The target is an acyl carrier protein from Ignavibacteriota.

Target sequence: MSEQKYSDLIRNFIVDNFLFGDDSQLKNDTPLFEKGIIDSTGVLELVSFIEENYKITILDDELVQDNFSSISSIEKFLQNKLNNKNS

Starting antibody Fv, numbered sequentially along each chain: VH: EVQLVESGGGLVKPGGSLRLSCAASGFTYRTPYEHWVRQTPEKRLEWVATINTVRGTTYFPDSVKGRFTISRDNAKNSLYLQMNSLRAEDTAVYYCARPGRLPDGFPTPGMGVWGQGTTVTVSS VL: DIVMTQTPLSLSVTPGQPASISCKSSQRLSLLGGGNAVNWYLQKPGQSPQLLIYYASNRLSGVPDRFSGSGSGTDFTLKISRVEAEDVGVYYCMQAGLLPYTFGGGTKVEIK

Co-folded model of the target and the binder:
């Protein structure tokens, strides 16, 4: 799976579920929580989406700002998680 | 100007049921989450329910889980709260709430726009 | 459930004087650390709550700059630099970092 495919799926999920299809203001480094795009219910939705689509389990101690604060953070986390699973 | 108007409040006996409605107008944008919040006679605010408007997923505190359901009519842009097995402690003013929209196009977090409230009284 | 402890319970303020309201959470508020998912609301007499401050320190558009929010972790503060008559009402904090969403008990602000 290319890095671009991961980013596209995560971005599309965020746009579709929290921005109603309007991606005009969303950048890969947009702080998702500070901008109010995702809250505690939104994290649960996002985690469920990732676990279902990538067939992984996200651990409670992995739910930290370094991993989930932006699309870029989520992409990096997911790439690392999937590389460890497949290696 | 965005506006939320609740209706359906009233007097009901313990064990009874009531359905609240929230009509929205003036929204030129869609909100990803819609909420019900209640204010007790002691003026405490208490979150009651949330629905994700795209996926339909619902969230409730333990105090109402299994007794209340939340739903939405997309065509009418209306939000509903079905309240069953009502108790005296459910007596409150019930507000619907939604995120507002910031100038940069993003939603306000949580409960940015509130309705005027509808009063529910549960009493023998 | 996260308890939001709000102090003081009430304030009686001479017009033009500052006011400060504290909100403390019983634990950190974020699945993601940092814990700044705190909103501040004002409920004026006879009205529904209105949002003033979101994510601890961001002032909503149209809210006067005499209102400011700060804090992180478990300790959050709303300040009014010069209280005016229109600021009278009950102030609430709310955390949205962990379900269930919970509110502080409120702080009534009055003019002397």

Every structure and outcome here is a prediction, and none comes from a measurement.

## Round 1: heavy T57F/F106G

We begin with two heavy-chain swaps, T57F/F106G. Heavy Thr57, in CDR-H2, hydrogen-bonds to the target's Glu45. Heavy Phe106, in CDR-H3, nestles among target Leu19, Gln25, Thr30, Lys35 and Ile37.

Computed binding goes down, so we keep the starting design. Heavy Phe57 rests against target Glu45, while Gly106 only grazes target Phe20. Glycine has no side chain to cover the patch that the ring occupied, which is the likely cost, though the swaps are not tested separately.

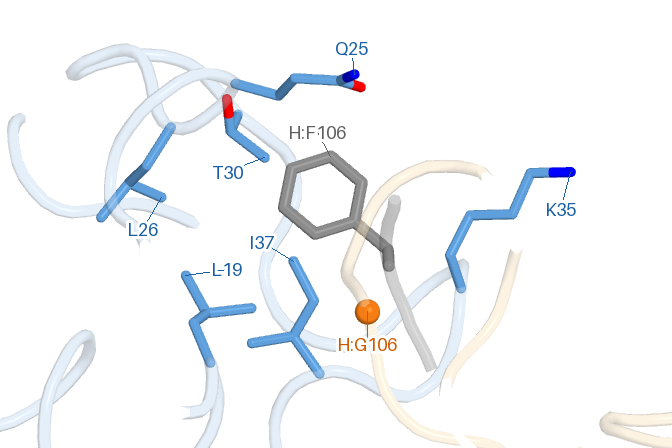
Heavy F106G, with the old side chain in gray, the new residue in orange and target Leu19, Gln25, Leu26, Thr30, Lys35 and Ile37 in blue. Each close-up shows one of several predicted models, with close polar atoms joined by dashes; the text follows the consensus of the predictions, so the two can differ.

## Round 2: heavy Y59R, light Y101V

Next, heavy Y59R and light Y101V each replace a tyrosine. Heavy Tyr59, in CDR-H2, leans on target Thr41 and hydrogen-bonds to Glu45. Light Tyr101, in CDR-L3, hydrogen-bonds to target Asp39.

The result is a poorer predicted binder, and we drop it. Heavy Arg59 hardly engages target Thr41, Leu44 or Glu45, and light Val101 just reaches target Ser40. The tyrosines' contacts appear to be lost with little in return. Notice that an arginine near a glutamate does not guarantee a salt bridge.

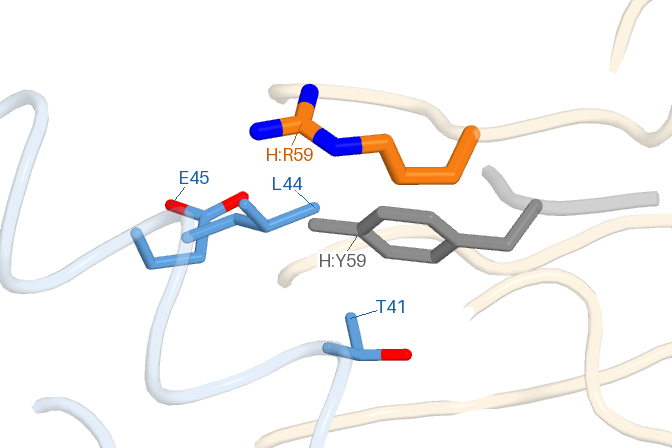
Heavy Y59R beside target Thr41, Leu44 and Glu45.

## Round 3: heavy R55S/Y59F

Heavy R55S/Y59F lies within CDR-H2. Arg55 touches target Asn17 and forms a salt bridge with Glu45, the same glutamate that accepts a hydrogen bond from heavy Tyr59.

Computed binding is about the same, and the starting design stays. Heavy Ser55 now hydrogen-bonds to target Glu45, and heavy Phe59 lies against target Thr41, Leu44 and Glu45. The glutamate keeps a polar partner and the ring keeps its packing, which may explain the even trade.

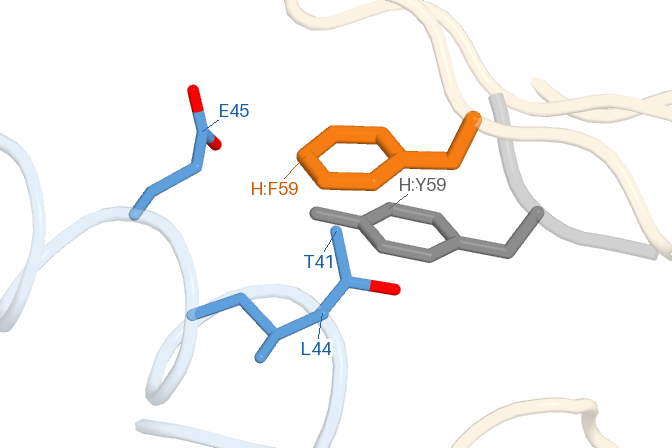
Heavy Y59F with target Thr41, Leu44 and Glu45.

## Round 4: light Y101W

Now take a single swap, light Y101W, at the tyrosine that hydrogen-bonds to target Asp39.

This design is predicted to bind more tightly and becomes the best design so far. Light Trp101 covers target Asp39 and Thr41 and hydrogen-bonds to Ser40. Nearby, heavy Tyr33 trades its bond to the backbone of target Gly42 for bonds to the backbone of Ile37 and Asp39. The indole probably suits this polar loop because it offers both a broad face and a hydrogen-bond donor.

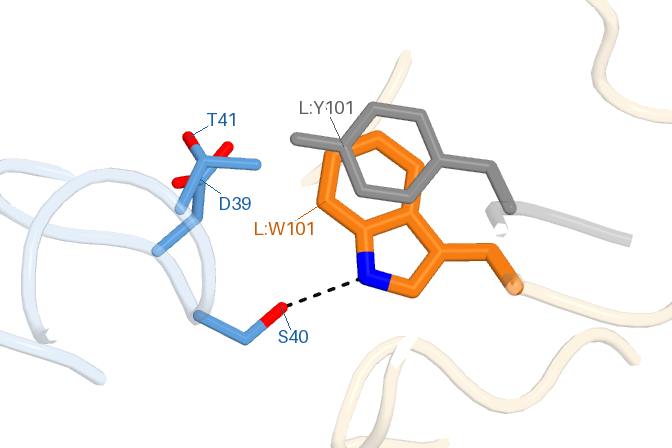
Light Y101W with target Asp39, Ser40 and Thr41.

## Round 5: light Y54K

Light Y54K changes a framework tyrosine that only brushes target Glu34.

Computed binding goes down sharply, and the swap is discarded. Light Lys54 makes equally little contact with that glutamate, while heavy Tyr33 loses its bonds to the target backbone. The local contacts do not explain so large a drop. Perhaps the tyrosine helps support the binding loops.

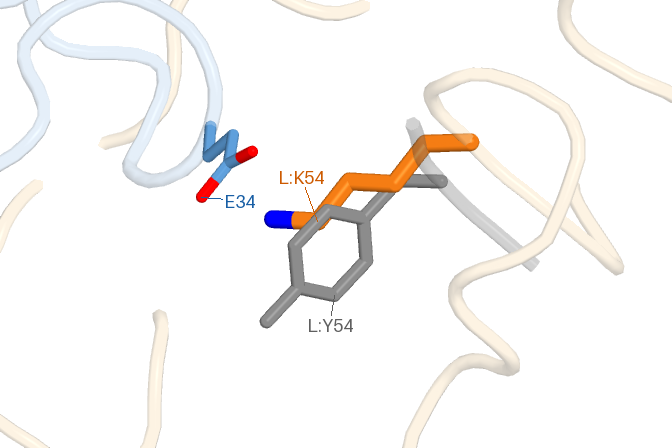
Light Y54K near target Glu34.

## Round 6: light N58S/L99D

Light N58S/L99D alters two loops. Asn58, in CDR-L2, touches and hydrogen-bonds to target Glu34, and Leu99, in CDR-L3, rests on target Thr41.

This variant is expected to be a much weaker binder, so neither swap stays. Light Ser58 scarcely reaches target Glu34, and light Asp99 finds no lasting contact. Either loss could matter. The aspartate also brings negative charge toward an already acidic surface, which may add to the penalty.

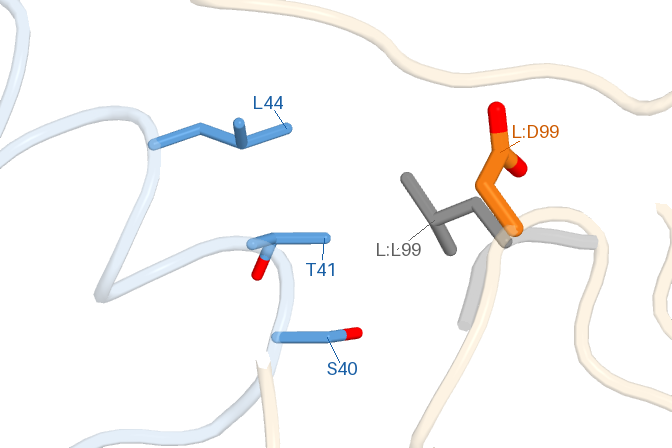
Light L99D with target Ser40, Thr41 and Leu44.

## Round 7: heavy N52R/P107W

Back on the heavy chain, we have N52R/P107W. Asn52, in CDR-H2, touches and hydrogen-bonds to target Glu45, and Pro107, in CDR-H3, sits against target Gly36.

The pair gives a better predicted binder, and both swaps carry forward. Heavy Arg52 forms a salt bridge with target Glu45, lies against Phe18 and hydrogen-bonds to the Asn17 backbone. Heavy Trp107 reaches target Leu19, Phe20 and Ile37, and its backbone bonds to that of Lys35 and Gly36.

Either swap could be responsible. Arginine complements the acidic glutamate, while tryptophan covers hydrophobic surface and supplies the backbone NH that proline lacks.

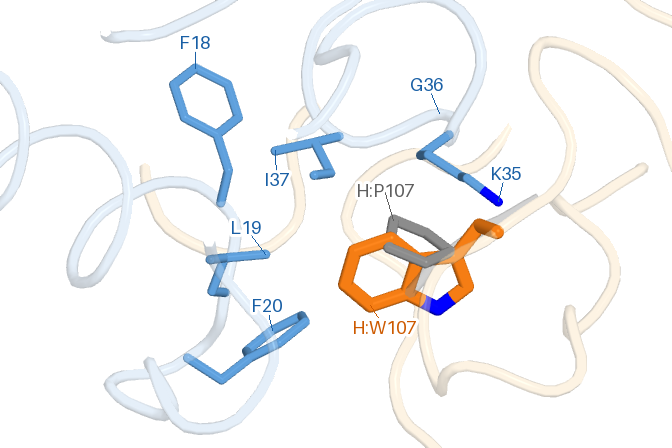
Heavy P107W among target Phe18, Leu19, Phe20, Lys35, Gly36 and Ile37.

## Round 8: heavy Y33R/T57F

Consider heavy Y33R/T57F. Tyr33, in CDR-H1, contacts target Phe18, Ile37, Ile38 and Asp39 and bonds to the backbone of Ile37 and Asp39. Heavy Thr57 still hydrogen-bonds to target Glu45.

Computed binding goes up, making this the best design so far. Heavy Arg33 forms a salt bridge with target Asp39 and bonds to the backbone of Gly36 and Ile37. Heavy Phe57 leans on target Glu45, and heavy Arg52 gains a bond to the backbone of target Thr41. The added charge pairing may help, but so may the new ring or the shifts around it.

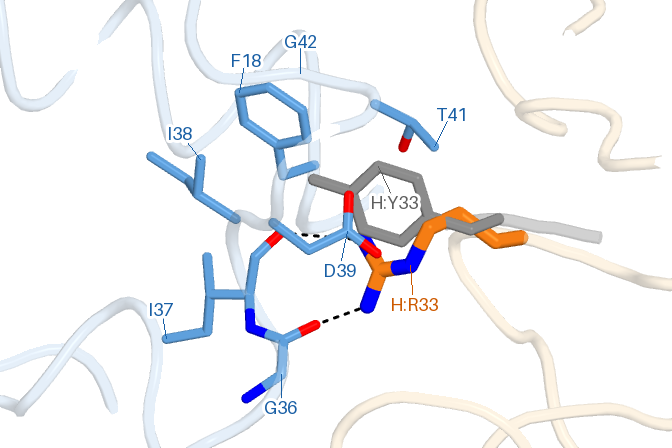
Heavy Y33R with target Phe18, Gly36, Ile37, Ile38 and Asp39.

## Round 9: heavy R33Y/W107F

Heavy R33Y/W107F restores tyrosine in place of the arginine paired with target Asp39, and shrinks the ring that touches target Leu19, Phe20 and Ile37.

Predicted binding hardly moves, so we keep heavy Arg33 and Trp107. The tyrosine recovers its earlier packing and backbone bonds. Heavy Phe107 gives up the hydrophobic patch but keeps the backbone bonds to target Lys35 and Gly36. Unless the swaps offset each other, neither that salt bridge nor the larger ring seems essential.

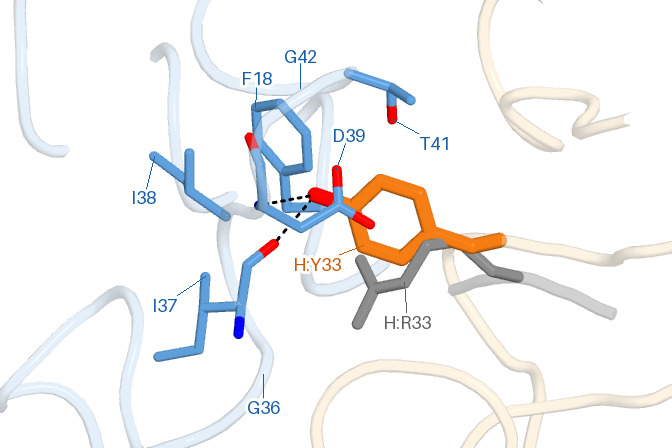
Heavy R33Y with target Phe18, Ile37, Ile38, Asp39 and Gly42.

## Round 10: heavy W107F, light W101D

Heavy W107F returns, now with light W101D. The heavy tryptophan covers target Leu19, Phe20 and Ile37, and the light one engages target Asp39, Ser40 and Thr41.

Computed binding stays roughly level, and both tryptophans remain in the best design so far. Heavy Phe107 again holds the backbone bonds, while light Asp101 only skims target Ser40. That is surprising after round 4. Heavy Arg52, however, gains a salt bridge to target Asp39 and a hydrogen bond to Thr41, so it may compensate.

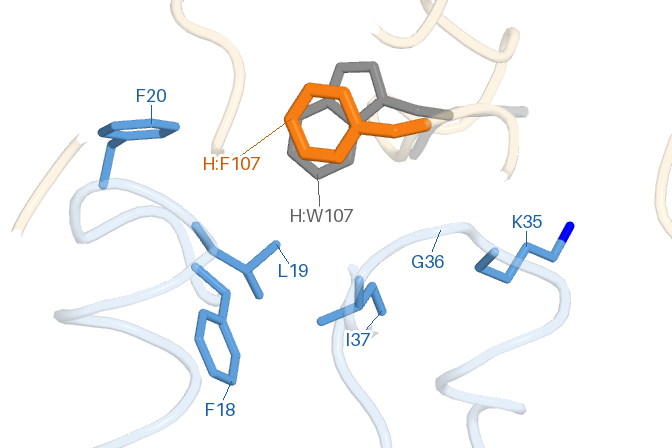
Heavy W107F with target Phe18, Leu19, Phe20, Lys35, Gly36 and Ile37.

## Round 11: heavy T53F/Y59A

Heavy T53F/Y59A adds one ring to CDR-H2 and removes another. Thr53 is at the edge of target Phe20, while Tyr59 rests on target Thr41 and bonds to its backbone.

The variant is expected to bind about equally well and is not adopted. Heavy Phe53 meets target Phe20 as heavy Val54 loses it. Heavy Ala59 has no stable contact, but heavy Phe57 shifts onto target Thr41. Neighbors seem to be trading jobs.

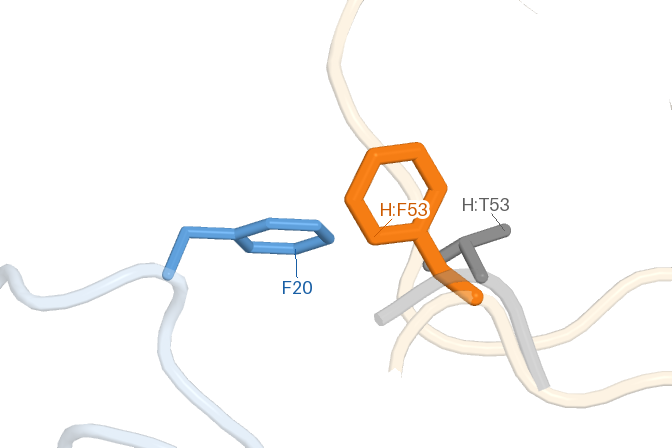
Heavy T53F beside target Phe20.

## Round 12: light G97T

Light G97T gives a side chain to a CDR-L3 glycine that makes only glancing contact with target Ser40.

We see no real change in computed binding, and the glycine stays. The threonine is just as marginal a contact, so its extra atoms probably find little to engage.

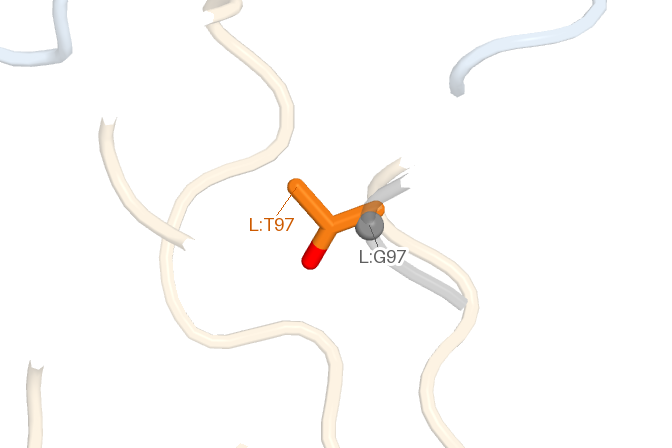
Light G97T, with no target residue close enough to be drawn.

## Round 13: light L98H

One position along, light L98H replaces a leucine that also lies at the fringe of target Ser40.

Predicted binding is essentially unchanged, and we retain the leucine. Histidine likewise only grazes that serine, suggesting that this side chain has little role at the interface.

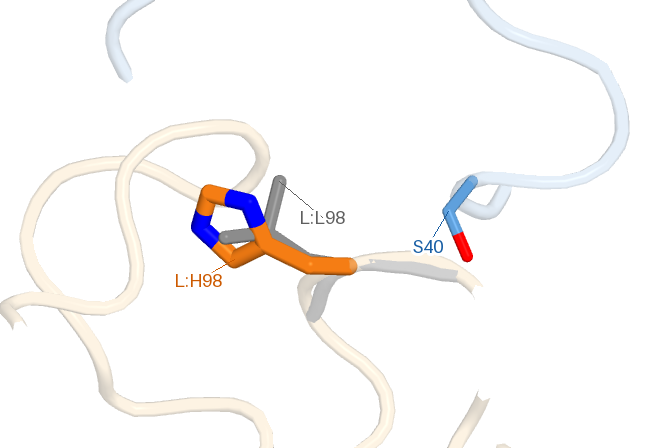
Light L98H near target Ser40.

## Round 14: heavy R52I/W107T

Heavy R52I/W107T introduces two branched side chains. Arg52 touches target Phe18 and Thr41, bonds to the Thr41 backbone and pairs with Glu45. Heavy Trp107 covers target Leu19, Phe20 and Ile37 and bonds through its backbone to Lys35 and Gly36.

This design is predicted to bind more weakly and is set aside. Heavy Ile52 retains only faint contacts, and Thr107 keeps just the backbone bond to target Gly36. Isoleucine cannot replace arginine's polar interactions, and threonine preserves less than phenylalanine does, so both may contribute.

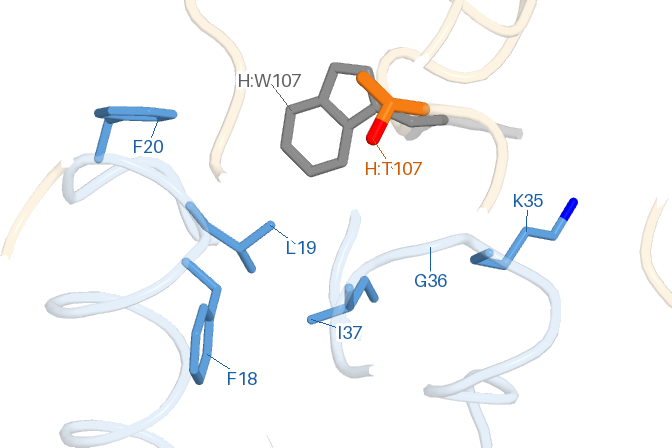
Heavy W107T with target Phe18, Leu19, Phe20, Lys35, Gly36 and Ile37.

## Round 15: heavy R30Q/F106V

In heavy R30Q/F106V, the outgoing Arg30 of CDR-H1 lies against target Phe20. Heavy Phe106 is surrounded by target Leu19, Gln25, Leu26, Thr30, Lys35 and Ile37.

The result is a far poorer predicted binder, and we leave it behind. Heavy Gln30 still contacts target Phe20, but Val106 hardly reaches the patch, and heavy Arg33 and Arg52 lose their bonds to the target backbone. As in round 1, the missing ring is the likeliest cause, although no round isolates it.

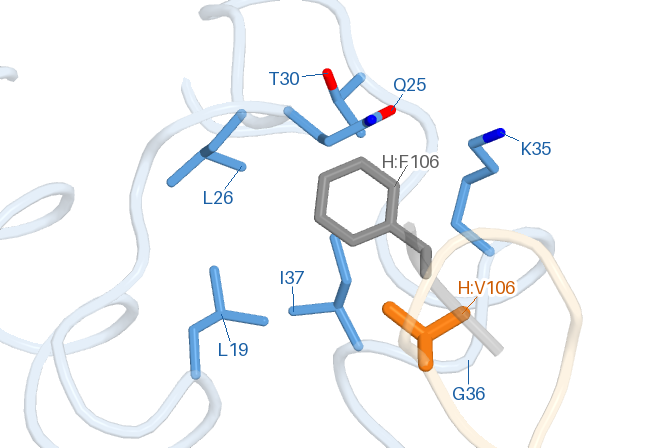
Heavy F106V with target Leu19, Gln25, Leu26, Thr30, Lys35 and Ile37.

## The final design and what the target favors

The overall best is the design from round 8, carrying heavy Y33R/N52R/T57F/P107W and light Y101W. It is expected to be a much stronger binder than the start, and its interface is predicted with confidence.

Final sequence: VH: EVQLVESGGGLVKPGGSLRLSCAASGFTYRTPREHWVRQTPEKRLEWVATIRTVRGFTYFPDSVKGRFTISRDNAKNSLYLQMNSLRAEDTAVYYCARPGRLPDGFWTPGMGVWGQGTTVTVSS VL: DIVMTQTPLSLSVTPGQPASISCKSSQRLSLLGGGNAVNWYLQKPGQSPQLLIYYASNRLSGVPDRFSGSGSGTDFTLKISRVEAEDVGVYYCMQAGLLPWTFGGGTKVEIK

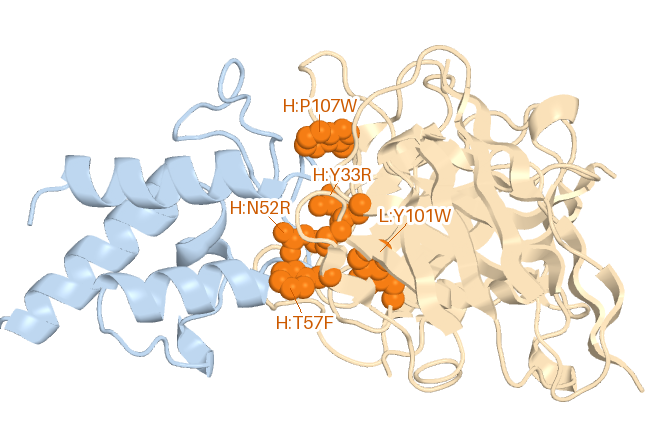
The whole final complex, with the target in pale blue, the binder in pale orange and side chains that differ from the start as orange spheres.

So what does this target want? The predictions favor aromatic rings in CDR-H3. Heavy 106 suits a phenylalanine that fills the patch around target Leu19 and Ile37. Heavy 107 suits tryptophan or, apparently, phenylalanine, with its backbone bonded to target Lys35 and Gly36.

They also favor polar partners for target Asp39, Glu45 and the nearby backbone: arginine at heavy 52, and arginine or tyrosine at heavy 33. Tryptophan at light 101 is the only swap to improve computed binding when tested alone, though it looks dispensable in the later design. Heavy 57 accommodates phenylalanine, and heavy 53, 55 and 59 and light 97 and 98 show some freedom.

The predictions argue against small residues at heavy 106, against shrinking heavy 52 and 107 together, and against pairing heavy Arg59 with light Val101. They favor keeping light Asn58 and Leu99 over serine and aspartate. And they favor keeping framework light Tyr54 over lysine, however little of the target it touches.